Q: The target is a phage tail assembly chaperone from Rhizobium, with this sequence: MPEEAEPQGWDGYLWRAWNALKFDRNYPGMGGETPISYTAYARYADDHGIRGEEFEFFLKMMQAIDDEWLSWRAEQRRREEEASKNRRNA

The starting nanobody, numbered sequentially along its chain, is: QVQLQESGGGLVQAGGSLRLSCAASAANVLVIIMGWYRQAPGKERAAAAAAVAGVPLLAADSVKGRFTISRDNAKNTVYLQMNSLKPEDTAVYYCAAYVLFYDDAYYWGQGTQVTVSS

Predicted starting complex, target first:
Amino acid sequence: MPEEAEPQGWDGYLWRAWNALKFDRNYPGMGGETPISYTAYARYADDHGIRGEEFEFFLKMMQAIDDEWLSWRAEQRRREEEASKNRRNA
Amino acid sequence: QVQLQESGGGLVQAGGSLRLSCAASAANVLVIIMGWYRQAPGKERAAAAAAVAGVPLLAADSVKGRFTISRDNAKNTVYLQMNSLKPEDTAVYYCAAYVLFYDDAYYWGQGTQVTVSS
């Protein structure tokens, strides 16, 4: 059985930032979460000394992670909507 | 929750190639970062390569140009193509996955041995 372990290196860097920032967005009641704000990334980066080219890398990777998360959430909403339609039509 | 299954390790002569695979068996979760770490005898486990939301990253200059990482997001599977293998690449290679949404956790495989003979 695999054991859980904390990330090491640059991948842990991104994972820690994600866990700090993942709720710094709008969660509308009907779904359709918004991206994590640039201001949230910039404040996190400032607090952790992430500047210049390192910030550009940080932002690029974090936005890629968030884009994939948002796409996954949209697909979950699509599946729920389809299931609801099937119940009404059945 | 998430189980990682590595395959593709083995014994190979220097200059040879191996392709490692790691499949994450997961339902209703997002596996966002998948990567490979390696641990040689008497050494600490070190990052080798990762795919962050499909963006390939290589961790060490010593593998640059020789290792290629790719990911099949639909199958939650990551591949490490290792070319021009050297004896110093001998290590246990561990797959790792970072899962977002339900438990936001880091998962490790059991490891697969890669042995490169001179």
């Amino acid at each position: 059985m695999p054991e859980e372990a904390e990330p090491q290196g640059w991948d842990g860097y991104l994972w820690r930032a994600w866990n700090a920032l993942k709720f710094d967005r709008n969660y509308p009641g009907m779904g359709g979460e918004t991206p994590i704000s640039y201001t949230a990334y910039a404040r996190y980066a400032d607090d952790h000394g992430i500047r210049g080219e390192e910030f550009e890398f940080f932002l690029k990777m974090m936005q890629a992670i968030d884009d994939e998360w948002l796409s996954w959430r949209a697909e979950q909403r699509r599946r729920e909507e389809e299931a609801s339609k099937n119940r009404r039509n059945a | 929750q998430v189980q990682l299954q590595e395959s593709g390790g083995g014994l190979v002569q220097a200059g040879g190639s191996l392709r490692l695979s790691c499949a994450a068996s997961a339902a209703n979760v997002l596996v966002i970062i998948m990567g490979w770490y390696r641990q040689a005898p008497g050494k600490e486990r070190a990052a080798a390569a990762a795919a962050v939301a499909g963006v390939p990253l290589l961790a060490a200059d010593s593998v640059k140009g020789r290792f290629t990482i790719s990911r099949d997001n639909a199958k939650n599977t990551v591949y490490l193509q290792m070319n021009s293998l050297k004896p110093e690449d001998t290590a246990v290679y561990y797959c790792a996955a970072y899962v977002l949404f339900y438990d936001d956790a880091y998962y490790w495989g059991q490891g697969t041995q890669v042995t490169v003979s001179s």

A: All structures and mutation effects described here come from computer predictions rather than measurements.

Q: What does L57I, in the binder's CDR2, do?

A: Computed binding stays about the same. Leucine lies against target W10, F57 and M61, while isoleucine keeps W10 and F57 but lets go of M61. That methionine contact appears dispensable here. The starting design remains the running best.

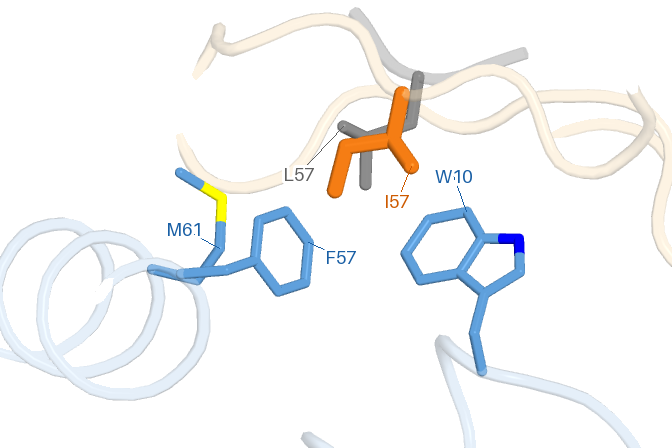
L57I is shown with target W10, F57 and M61, with the old side chain gray, the new one orange and target residues blue. Each close-up shows one of several predicted models, with close polar atoms joined by dashes; some don't hold up in repeat predictions, and the text doesn't count them.

Q: How about Y106D, in CDR3?

A: There is no real change in computed binding. The tyrosine rests on target P7 and hydrogen-bonds to target D11, whereas aspartate finds no lasting partner. The binder also shifts, and its D104 loses a salt bridge to target K22. The contacts don't explain why these losses cost so little. The mutation is not kept.

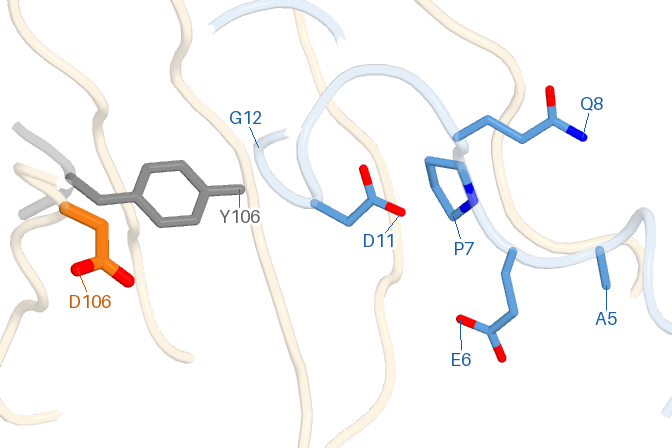
Y106D is shown near target P7, Q8 and D11.

Q: What happens with L30N, in CDR1?

A: Computed binding goes down, so the candidate is dropped. Leucine sits against E68, W69 and W72 on a target helix, and with asparagine the binder cannot be placed reliably. A polar amide is probably a poor substitute for leucine beside those tryptophan rings.

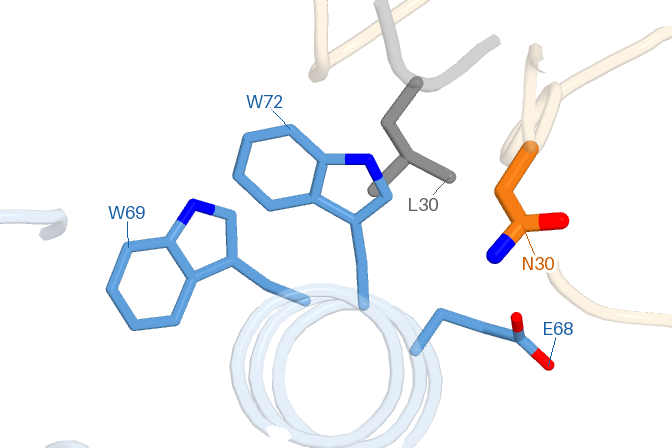
L30N is shown with target E68, W69 and W72.

Q: And Y98V, in CDR3?

A: Computed binding holds roughly level, and the running best is unchanged. Valine is much smaller than tyrosine but still reaches target W15, which may be enough in this setting. Elsewhere, binder A53 loses target E68 and binder L57 loses target M61.

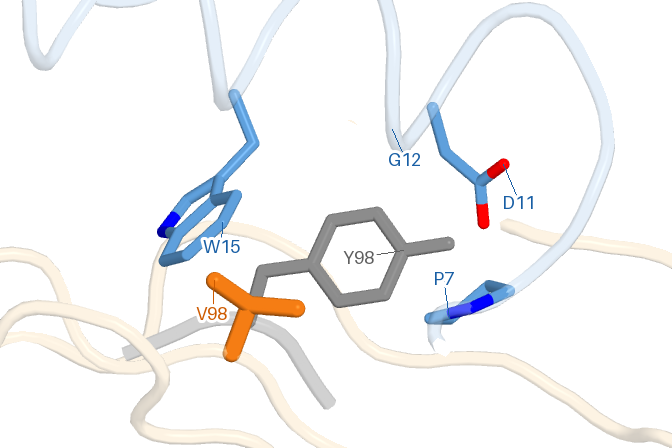
Y98V is shown with target P7, D11, G12 and W15.

Q: What does L30I give?

A: It lowers computed binding, and leucine stays. In place of the packing against target E68, W69 and W72, there is no dependable bound arrangement. Isoleucine matches leucine in size and is also hydrophobic, but it branches closer to the backbone, so shape seems to matter here.

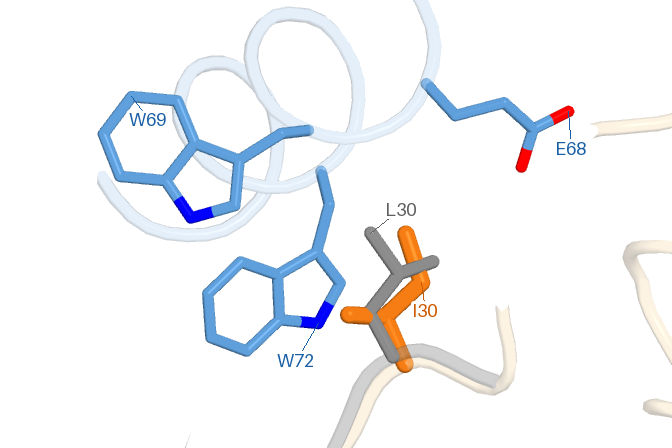
L30I appears beside target E68, W69 and W72.

Q: How does Y106T fare?

A: Computed binding is essentially unmoved, and the mutation is set aside. Threonine has a hydroxyl, but on a much shorter side chain. The tyrosine's contacts with target P7 and D11 disappear, nothing steady replaces them, and the binder settles in a different position.

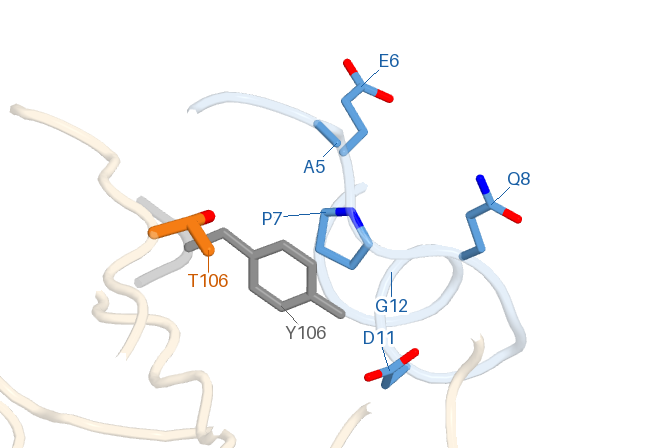
Y106T appears beside the target stretch that includes P7 and D11.

Q: What about D104P, in CDR3?

A: This leaves computed binding about where it was. Aspartate forms a salt bridge with target K22, while the uncharged proline only grazes target W15. The charge pair therefore looks inessential in the starting design, which is still the running best.

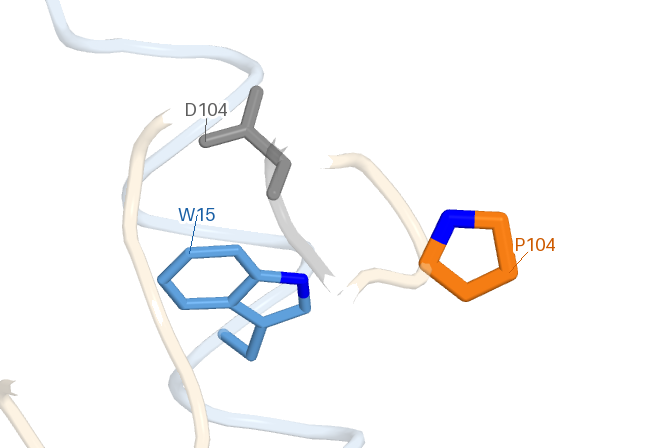
D104P is shown with target W15, with the old binder laid onto the new pose.

Q: And Y106K?

A: Computed binding is much the same, so lysine is not adopted. It holds on to neither target P7 nor D11, even though its charge could complement D11. As the binder moves, its A50 meets target D11 and its Y98 meets target G12, while its V52 and A53 lose target L14 and E68, respectively. The starting design seems able to absorb the loss of this tyrosine by repositioning.

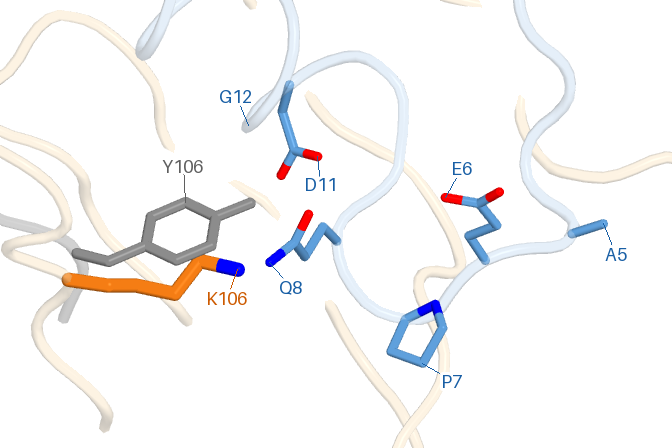
Y106K is shown near target E6, P7, D11 and G12.

Q: What does I33V, in CDR1, do?

A: Computed binding goes up sharply, making this candidate the running best. Isoleucine has no consistent contact with the target, but valine, one carbon smaller, nestles against target W15, and neighboring binder I32 now does too. Binder Y37 switches its hydrogen bond from target D11 to W10, binder Y94 picks up target M1, and binder V52 loses target L14. Trimming the side chain plausibly lets CDR1 fit more closely around W15. I33V is carried forward.

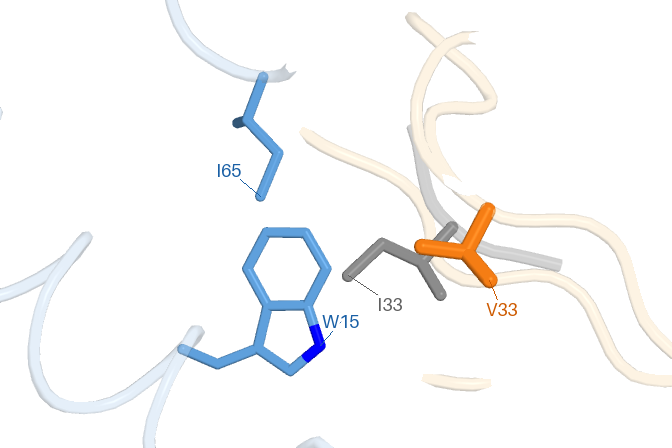
I33V is shown with target W15 and I65.

Q: On that background, what comes of L30V?

A: Computed binding falls steeply, and the mutation is discarded. Valine keeps target W72 but lacks leucine's contacts with E68 and W69. Binder Y94 also loses target M1. A new contact from binder L58 to target W10 and a salt bridge from binder R71 to target E68 do not make up the difference. Together with the asparagine and isoleucine results, this suggests the site suits leucine's particular reach, branching and hydrophobicity.

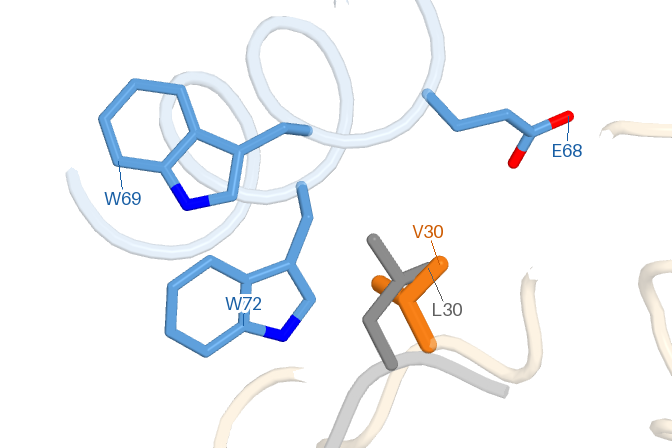
L30V is drawn with target E68, W69 and W72.

Q: How about I32V, also in CDR1?

A: Computed binding drops, so I32 is retained. Isoleucine spans target W15, I65 and E68, whereas valine reaches only W15 and I65. Binder R71 gains a salt bridge to target E68, and binder Y94 parts from target M1. Isoleucine's extra carbon probably fills useful space against the helix.

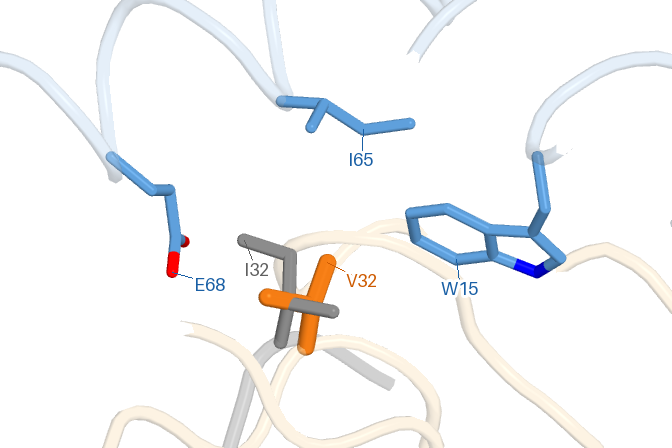
I32V is shown with target W15, I65 and E68.

Q: What is the result of Y98W?

A: A large fall in computed binding, which leaves the running best as it is. Tyrosine contacts target W15, while the bulkier tryptophan touches L14, W15, W18 and I65. Binder A53 gains target I65 and binder L100 gains target W69. However, binder I32 and V33 both lose target W15, and the hydrogen bond from binder Y37 returns from target W10 to D11. The larger ring seems to undo the fit that arrived with I33V, despite making broader contact itself.

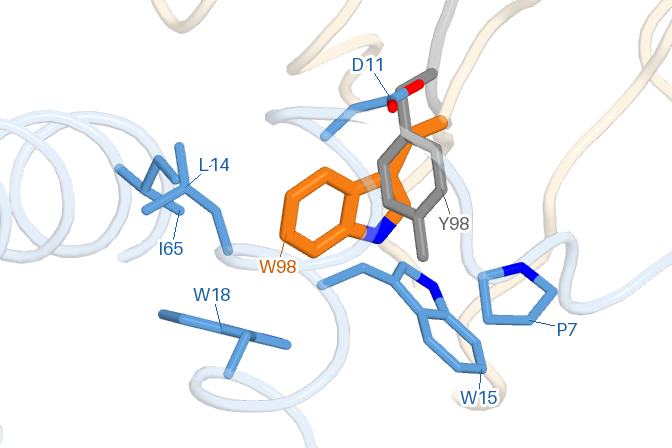
Y98W is shown among target L14, W15, W18 and I65.

Q: And L57W, in CDR2?

A: Computed binding goes up, and the running best now carries I33V+L57W. Tryptophan keeps leucine's contacts with target W10 and F57 and gives up M61. Isoleucine has those same partners with no gain, though on the starting background, so the benefit may come from a broad ring meeting aromatic neighbors. Changes farther away could also matter: binder F101 gains target R73, while binder Y94 loses target M1.

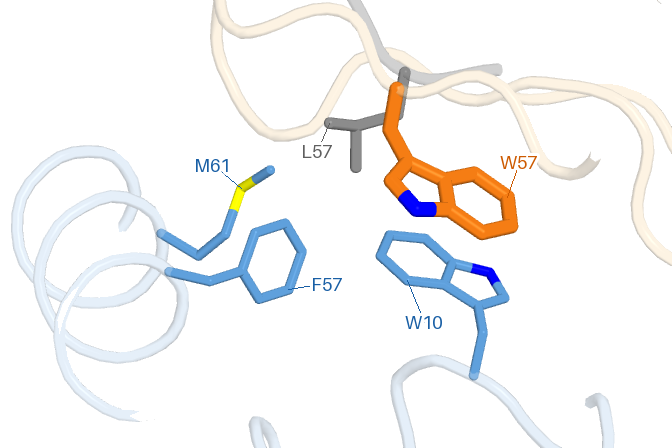
L57W is shown with target W10, F57 and M61.

Q: With both mutations in place, what does Y98L do?

A: It sends computed binding far down and is not kept. Tyrosine lies against target W15, but the leucine candidate has no trustworthy placement, so contacts cannot supply the reason. Since valine is tolerated in the starting design, this position may have become more selective once CDR1 also meets W15.

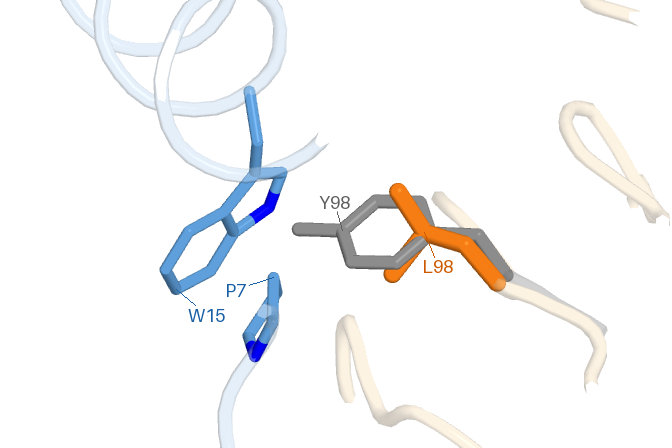
Y98L is shown with target P7 and W15.

Q: What about Y106Q?

A: Computed binding goes down a long way, and tyrosine stays. In the running best it leans on target P7 and D11 and hydrogen-bonds to D11. Glutamine can form hydrogen bonds but has no ring, and no convincing complex emerges. Given the neutral replacements in the starting design, the present fit may depend more on this tyrosine.

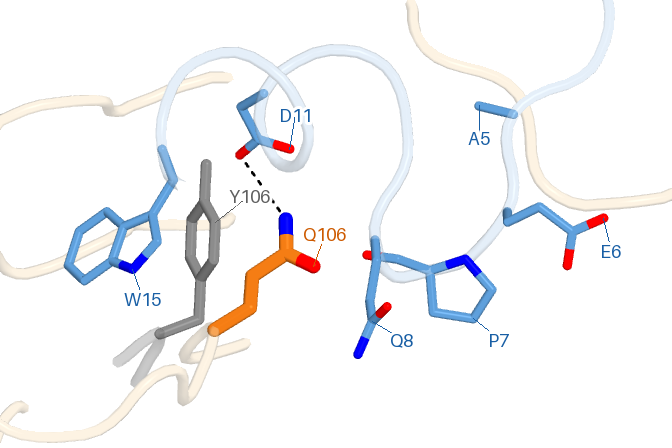
Y106Q is shown near target P7, Q8, D11 and W15.

Q: And Y106F?

A: The drop in computed binding is large, so the running best stands. Phenylalanine preserves the ring that lies on target P7 and D11 but lacks the hydroxyl that bonds to D11, and the binder's position becomes uncertain. This points to that hydrogen bond mattering on this background, although the starting design manages without it.

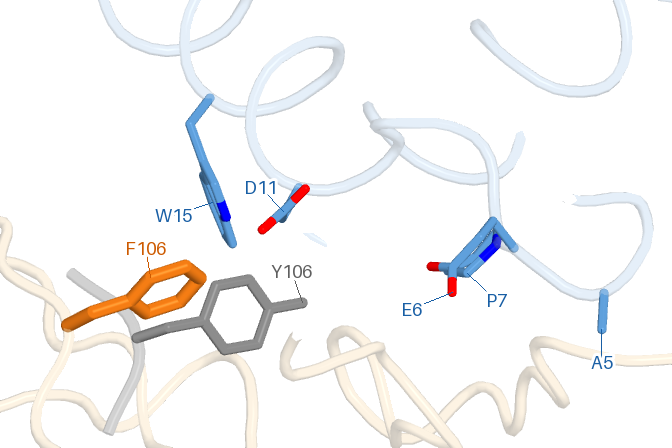
Y106F is shown near target P7, D11 and W15.

Q: Which design is best overall?

A: It is I33V+L57W, with computed binding far above the start and a moderately confident predicted interface. Its sequence is: QVQLQESGGGLVQAGGSLRLSCAASAANVLVIVMGWYRQAPGKERAAAAAAVAGVPWLAADSVKGRFTISRDNAKNTVYLQMNSLKPEDTAVYYCAAYVLFYDDAYYWGQGTQVTVSS

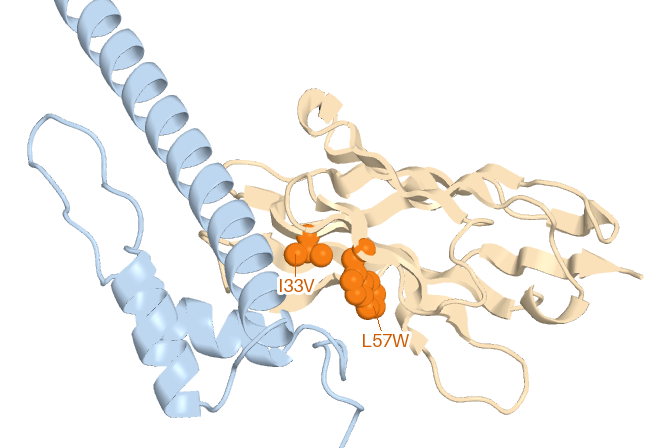
The whole final complex is shown with the target pale blue, the binder pale orange and the side chains that differ from the start as orange spheres.

Q: What does this target want from a binder?

A: The predictions favor closely fitted hydrophobic side chains around the target's tryptophans. At target W15, they prefer a compact valine at binder position 33, isoleucine at 32 and tyrosine at 98. Against target E68, W69 and W72, they prefer leucine at binder position 30. Beside target W10 and F57, they favor tryptophan at binder position 57. In the improved design, they also favor binder Y106, with its ring on target P7 and its hydrogen bond to D11.

Binder V52, A53 and V55 add packing along the target helix from M61 to E68, binder L100 covers target W15 and W18, and binder F101 covers target W69, W72 and R73, though no mutation tests these positions. The salt bridge from binder D104 to target K22 looks optional, at least in the starting design.

The predictions argue against asparagine, isoleucine or valine at binder position 30 and shortening I32. Once the improved fit is present, they also disfavor tryptophan or leucine at 98 and glutamine or phenylalanine at 106. Extra contacts alone do not ensure higher computed binding, and a position that tolerates change in one design may not do so in the next.